# Substitutions in a nanobody modelled against elongation factor P

The target was bacterial elongation factor P, which helps ribosomes translate consecutive prolines. The modelled site combined an acidic helical patch with neighbouring strands and loops.

Target sequence: MPPVRATQLRVGNTIELDGKLCTIMKVEHRTPGKGNAVIQTRLRDIDSGNSFEQRFRSTENVEKVSLDHRKMEFLYADGTKYHFMDNESYEQMELDEDWLGDAPSYMLPNTQVEIALYNGRAIGIELPTSVELTVAETEPAIKGATVTASKKPATMETGLVVQVPQFVDKGTVIKVDTRDGTYMDRVS

Starting nanobody: QVQLVESGGGLVQAGGSLRLSCAASGRVFSLLALAWFRQAPGKEREFVAAVDKRGRTDYADSVKGRFTISRDNAKNTVFLQMNSLKPEDTAVYYCAAGNGFNRSRDEENYYYWGQGTQVTVSS

Predicted starting complex, target first:
């Protein structure tokens, strides 16, 4: 994998810097009044989640990494281990609950995900933009309530707590935005 | 409906111990993360301890090693064992519940709250 010039870096690229994998969050090309142009970036260390500023000379070579993106199906959890199957190869992989963070709150068996890999190591997971979840418990529905009335908390089958309209009842299937955990629509 | 009720507060001498309990109603207790927050007079409410649905814990630095959070899913109850109490621990203690996989220190991530129980530690 040949290095690239810093001028070729774009938001969303993954690079290796000082032994760390980092995602580029922001890129700004600066040209001082005199002197060489610089590439100002904001990076996020993939392992720690910490963001930091990094400046590169425009002529500097940077190790850009290619990620393998695999579409996978969530199969089941066994304690803290979550098992996924590649949609094409049918190979299975296991990911730890701590690594997954909040993702299990949105996953049911057969949920489709995309996993980013670097040299066989999982470094990211992407959920569908929305998922359908069943309300396990909430206050009884208020007949005739609108979507815009004040909301109430509902606990989903996964343990996710979602603020829902007052007309939602226990057993309702709702559509949830996985980016922020918000109610989108009633499905059933 | 999840409702949380704290008990076990009271007056105790410095160096003493108390055990707080928080009883929860409803059938989803085992799916939730549970936490304790506290608020001293004139101060903002602060995180004390959390336990997620898997039993994993996190503690504020000020209480680490002295306080132990635990849960009993069969009794729908979360506990806070408070040892080596200091006057600085004097506060109203609140039980809270939120998304089951989180041990968040941010009170905005908890959606169910109890009314609080007073703990007073005399010097």
């Amino acid at each position: 994998m040949p290095p690239v010039r810093a001028t070729q870096l774009r938001v969303g690229n993954t690079i290796e810097l000082d032994g760390k994998l980092c995602t580029i969050m922001k890129v700004e090309h600066r040209t001082p009044g005199k002197g060489n142009a610089v590439i100002q970036t904001r990076l996020r260390d993939i392992d720690s989640g910490n963001s930091f500023e990094q400046r590169f000379r425009s002529t500097e070579n940077v190790e850009k990494v290619s990620l393998d993106h695999r579409k996978m199906e969530f199969l089941y959890a066994d304690g803290t281990k979550y098992h996924f199957m590649d949609n094409e190869s049918y190979e299975q992989m296991e990911l730890d609950e701590d690594w997954l963070g909040d993702a299990p709150s949105y996953m049911l068996p057969n949920t489709q995900v995309e996993i980013a890999l670097y040299n066989g190591r999982a470094i990211g997971i992407e959920l569908p933009t929305s998922v359908e979840l069943t309300v396990a418990e909430t206050e009884p529905a208020i007949k005739g309530a609108t979507v815009t009335a004040s909301k109430k908390p509902a606990t989903m089958e996964t343990g996710l707590v979602v603020q829902v309209p007052q007309f939602v009842d226990k057993g309702t299937v709702i559509k949830v935005d996985t980016r922020d955990g918000t109610y989108m629509d009633r499905v059933s | 409906q999840v409702q949380l009720v704290e008990s076990g507060g009271g007056l105790v001498q410095a160096g003493g111990s108390l055990r707080l309990s928080c009883a929860a109603s409803g059938r989803v207790f085992s799916l939730l993360a549970l936490a304790w927050f506290r608020q001293a007079p004139g101060k903002e409410r602060e995180f004390v301890a959390a336990v997620d649905k898997r039993g994993r814990t996190d503690y504020a630095d000020s209480v680490k090693g002295r306080f132990t959070i635990s849960r009993d899913n069969a009794k729908n109850t979360v506990f806070l064992q408070m040892n080596s109490l200091k006057p600085e621990d004097t506060a109203v203690y609140y039980c809270a519940a939120g998304n089951g996989f989180n041990r968040s220190r941010d009170e905005e991530n908890y959606y169910y709250w109890g009314q609080g129980t007073q703990v007073t530690v005399s010097s």

All structures and rankings came from computation, so every statement about binding is a prediction, not a measurement. Residues were numbered sequentially along each chain, without an antibody numbering scheme. Each mutant was built from and compared with the reference, the best design so far.

## 1. Binder position 102, CDR3

Substituting asparagine 102 to serine ranked higher, and this mutant became the reference. The asparagine had only grazed target Asp102, and serine made no lasting contact. The benefit may have been indirect, since binder Lys53 gained a hydrogen bond to the backbone of target Thr158.

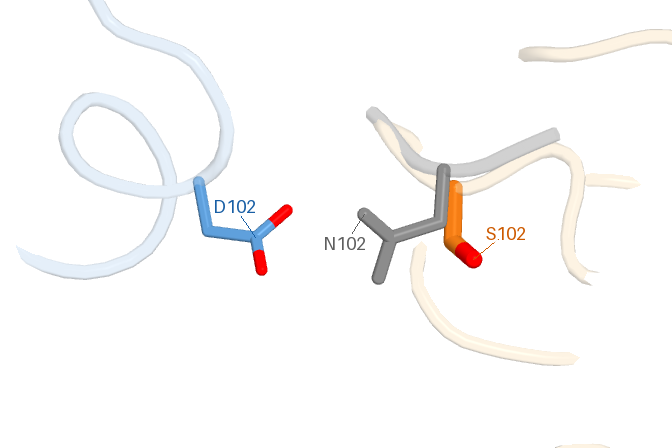
Asparagine 102 to serine near target Asp102, with the old side chain gray, the new one orange and target residues blue. The close-ups each come from a single predicted structure, whose polar contacts are dashed; the discussion ignores those that don't recur across predictions.

## 2. Binder position 31, CDR1

Changing leucine 31 to isoleucine ranked far lower. Leucine had rested against target Thr155, whereas the mutant could not be placed confidently. Isoleucine branches closer to the backbone, suggesting that shape mattered as well as hydrophobicity.

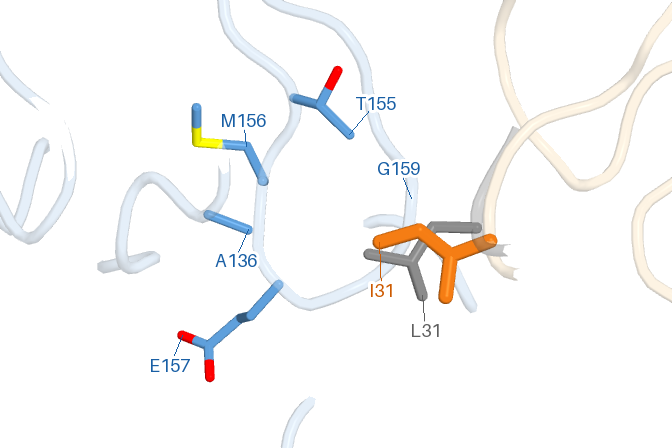
Leucine 31 to isoleucine, with target Ala136, Thr155 and Gly159.

## 3. Binder position 98, CDR3

The glycine 98 to leucine mutant ranked far lower. Glycine had lain in marginal contact with target Val161, and no reliable binding arrangement emerged with leucine. There was probably too little room for a bulky side chain.

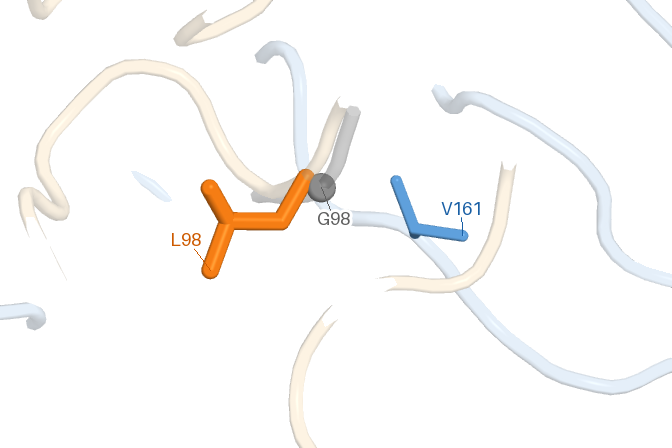
Glycine 98 to leucine beside target Val161.

## 4. Binder position 56, CDR2

With arginine 56 to asparagine, the design ranked far lower. Arginine had formed salt bridges with target Glu97 and Asp98. The mutant's placement was uncertain, plausibly because short, neutral asparagine could not complement these acids.

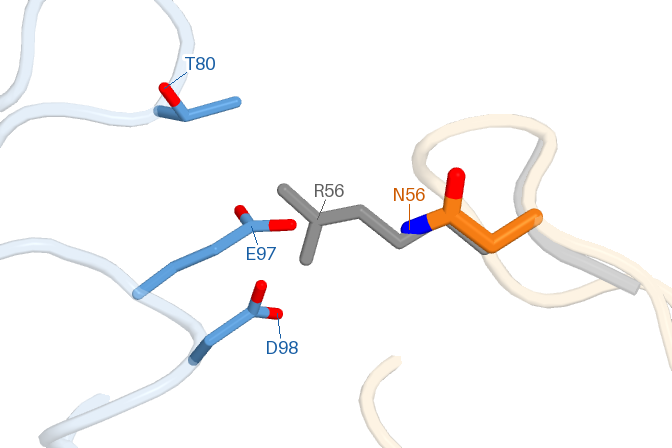
Arginine 56 to asparagine, with target Thr80, Glu97 and Asp98.

## 5. Binder position 101, CDR3

Phenylalanine 101 to arginine ranked far lower. The ring had packed against target Glu97, Pro104 and Ser105, while arginine yielded no dependable model of the complex. Despite the nearby acids, this spot appeared to prefer a flat, nonpolar surface to a positive charge.

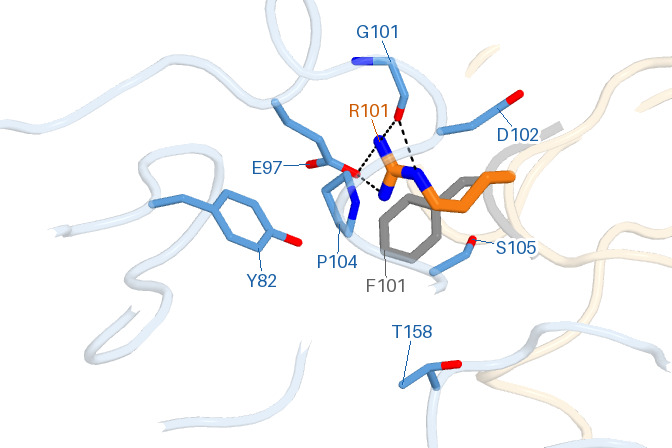
Phenylalanine 101 to arginine among target Glu97, Pro104 and Ser105.

## 6. Binder position 28, CDR1

The substitution of valine 28 to lysine ranked far lower. Valine had nestled against target Ala136, Glu137 and Thr155, with a backbone hydrogen bond to Glu137. The mutant lacked a convincing placement, perhaps because long, charged lysine did not fit a compact space.

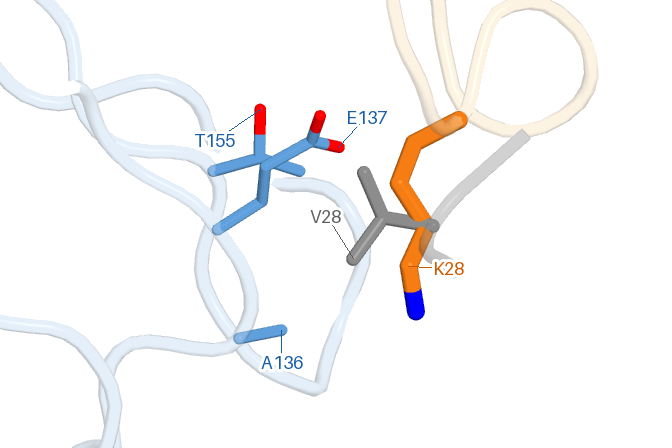
Valine 28 to lysine, with target Ala136, Glu137 and Thr155.

## 7. Binder position 54, CDR2

Changing arginine 54 to tyrosine ranked far lower. Arginine had hydrogen-bonded to target Tyr82 and lain against Glu97, forming a salt bridge with it. Tyrosine could not supply that charge, which may explain why the predicted complex became unreliable.

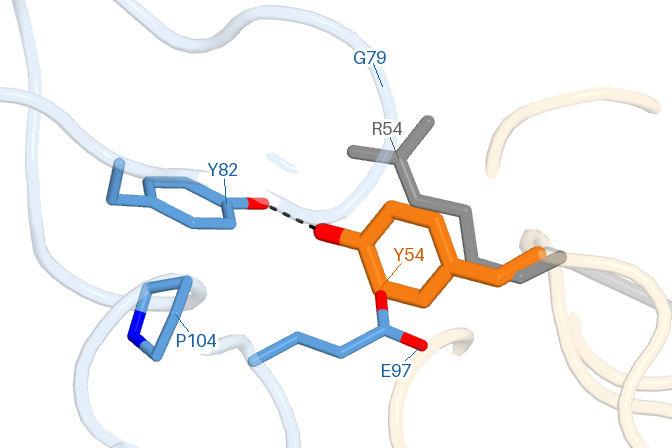
Arginine 54 to tyrosine near target Gly79, Tyr82 and Glu97.

## 8. Binder position 111, CDR3

The tyrosine 111 to methionine mutant ranked higher and became the reference, retaining binder Ser102. Tyrosine had packed against target Val161, and methionine kept that contact while also reaching Gln163. This added reach may have outweighed the loss of the hydrogen bond between binder Lys53 and target Thr158.

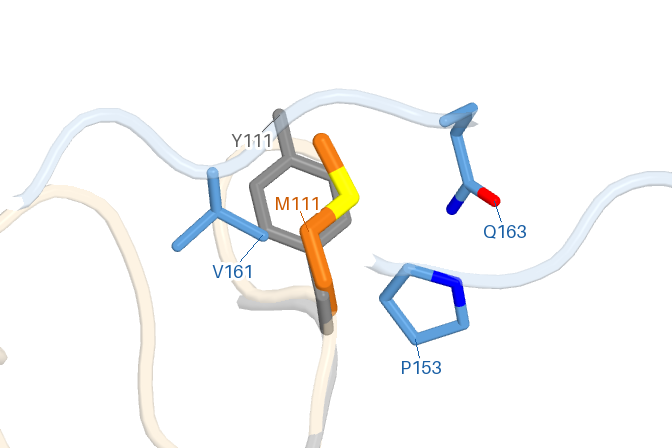
Tyrosine 111 to methionine, with target Pro153, Val161 and Gln163.

## 9. Binder position 112, CDR3

With tyrosine 112 to methionine, the design ranked far lower. Both residues packed against target Pro153 and Val161, but only tyrosine hydrogen-bonded to Thr155. Binder Gln1 also shifted its backbone hydrogen bond from target Glu137 to Thr138. Nonpolar contact alone apparently could not replace the ring and its hydroxyl.

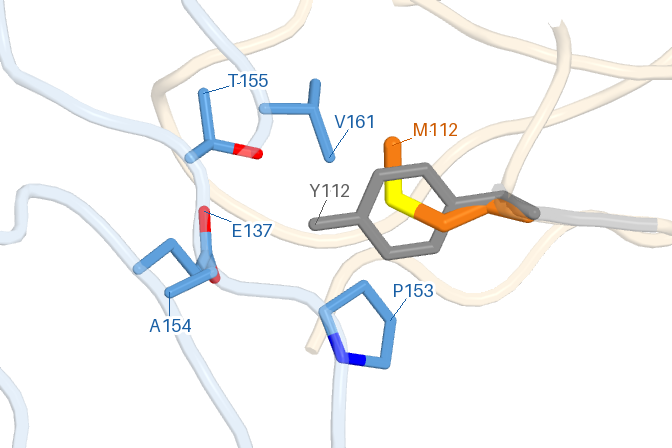
Tyrosine 112 to methionine among target Pro153, Thr155 and Val161.

## 10. Binder position 28, CDR1

Valine 28 to threonine ranked higher, and the substitution joined binder Ser102 and Met111 in the reference. Threonine preserved valine's packing against target Ala136, Glu137 and Thr155, along with the backbone hydrogen bond, and added a hydrogen bond to Glu137. Unlike lysine, it offered a polar group within a valine-like shape, the likely source of the gain.

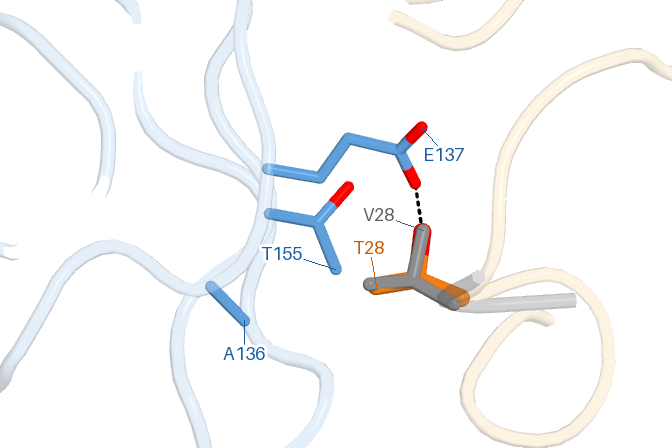
Valine 28 to threonine beside target Ala136, Glu137 and Thr155.

## 11. Binder position 52, CDR2

Substituting aspartate 52 to serine ranked lower. Neither residue touched the target consistently, but binder Arg54 lost its packing against target Thr80. The aspartate may have helped position that arginine from within the loop.

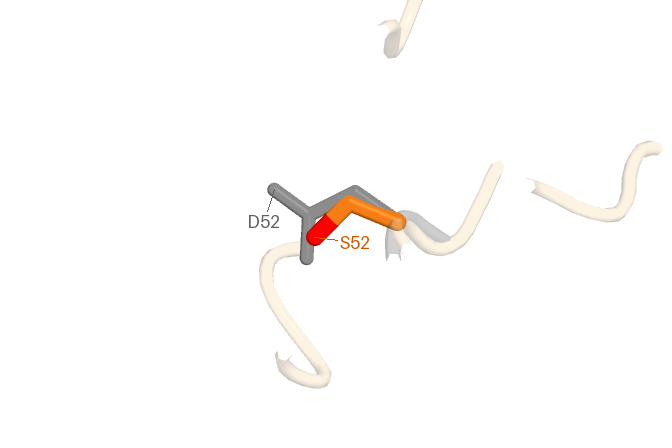
Aspartate 52 to serine, with no target residue close enough to be drawn.

## 12. Binder position 26, CDR1

The glycine 26 to lysine mutant ranked far lower. Lysine packed against target Glu137, which glycine had only brushed, but binder Arg27 and Thr28 lost their hydrogen bonds to that glutamate. Contacts gained by binder Leu31 with target Thr155, and by binder Lys53 with the target Thr158 backbone, did not compensate. Glycine probably allowed the loop shape needed for bonding to Glu137.

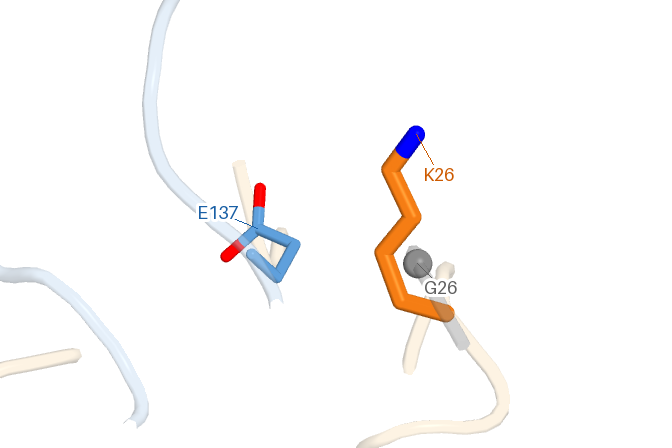
Glycine 26 to lysine next to target Glu137.

## 13. Binder position 99, CDR3

Asparagine 99 to serine ranked about the same, so the reference kept asparagine. Both residues packed against target Leu160. Serine exchanged a hydrogen bond to target Ser105 for one to the Val161 backbone, an apparently even trade.

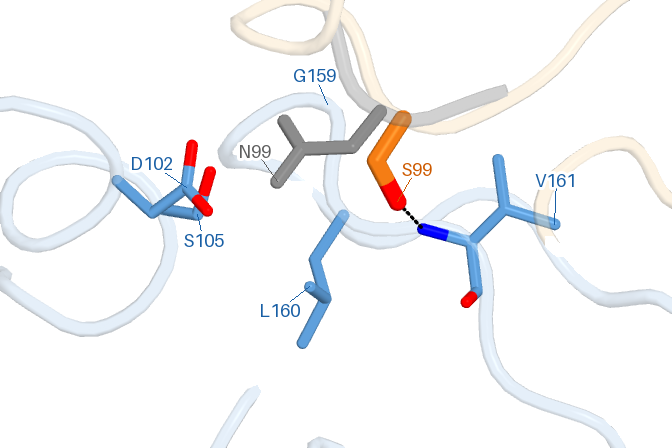
Asparagine 99 to serine, with target Ser105, Leu160 and Val161.

## 14. Binder position 112, CDR3

Changing tyrosine 112 to aspartate ranked far lower. Tyrosine had covered target Pro153 and Val161 and hydrogen-bonded to the side chain and backbone of Thr155. The aspartate mutant could not be positioned with confidence. Together with the methionine result, this suggested a need for both nonpolar bulk and a far-reaching hydroxyl.

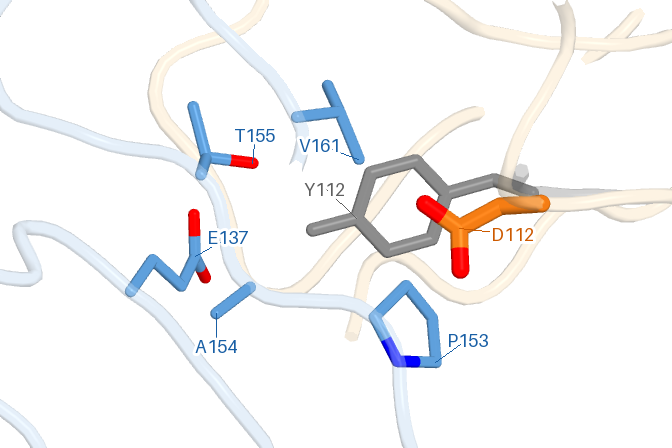
Tyrosine 112 to aspartate, laid onto the earlier design's pose, with target Pro153, Thr155 and Val161.

## 15. Binder position 100, CDR3

With glycine 100 to valine, the design ranked far lower. Glycine had lightly touched target Gly159, and the valine mutant had no well-supported placement. A branched side chain may have crowded this close approach or strained the loop.

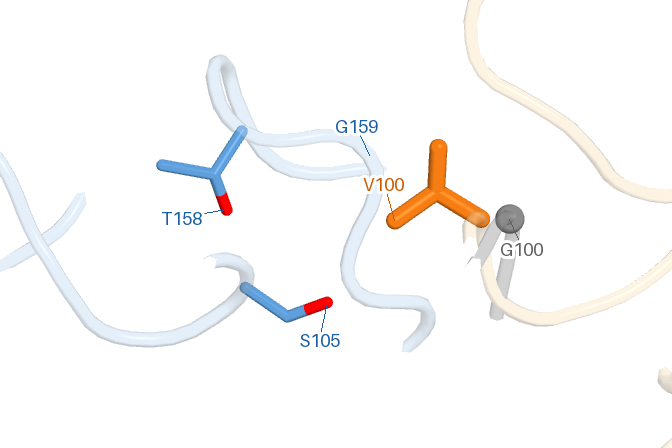
Glycine 100 to valine near target Ser105, Thr158 and Gly159.

## 16. Binder position 111, CDR3

The methionine 111 to serine mutant ranked about the same, leaving methionine in the reference. Packing against target Val161 and Gln163 gave way to a hydrogen bond with Gln163. Both residues reached this glutamine, unlike the original tyrosine, so engaging it may have mattered more than side-chain size.

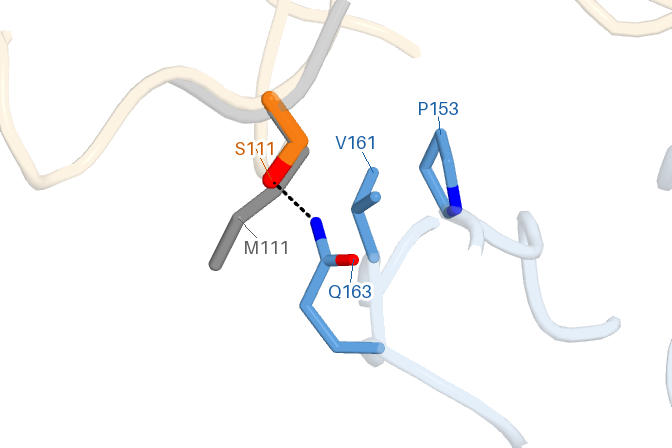
Methionine 111 to serine, with target Pro153, Val161 and Gln163.

## The final design

The best design came from mutant 10 and combined asparagine 102 to serine, tyrosine 111 to methionine and valine 28 to threonine. It ranked far higher than the starting nanobody, and its predicted interface was moderately confident.

Final sequence: QVQLVESGGGLVQAGGSLRLSCAASGRTFSLLALAWFRQAPGKEREFVAAVDKRGRTDYADSVKGRFTISRDNAKNTVFLQMNSLKPEDTAVYYCAAGNGFSRSRDEENYMYWGQGTQVTVSS

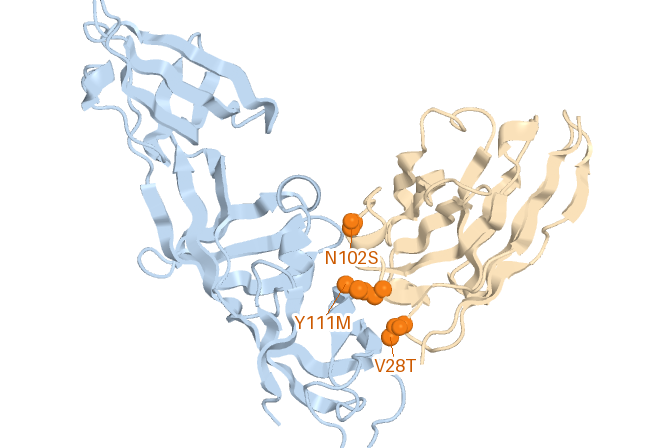
The final complex, with the target pale blue, the binder pale orange and side chains differing from the start as orange spheres.

## What the predictions favored

At the target's acidic Glu97 and Asp98, the predictions favored long, positive side chains, supplied by binder Arg54 and Arg56, with binder Phe101 lying against target Pro104. Along the strands, they favored compact, hydrogen-bonding binder Thr28 at target Glu137, and the ring and hydroxyl of binder Tyr112 at target Pro153, Thr155 and Val161. Binder position 111 accepted methionine or serine reaching target Gln163, position 99 accepted asparagine or serine, and position 102 preferred serine to asparagine.

The predictions argued against enlarging binder glycines 26, 98 and 100, changing the branching of Leu31, or removing Asp52 despite its lack of steady target contact. They also disfavored adding positive charge merely because a target acid was nearby, as tried at binder positions 26, 28 and 101.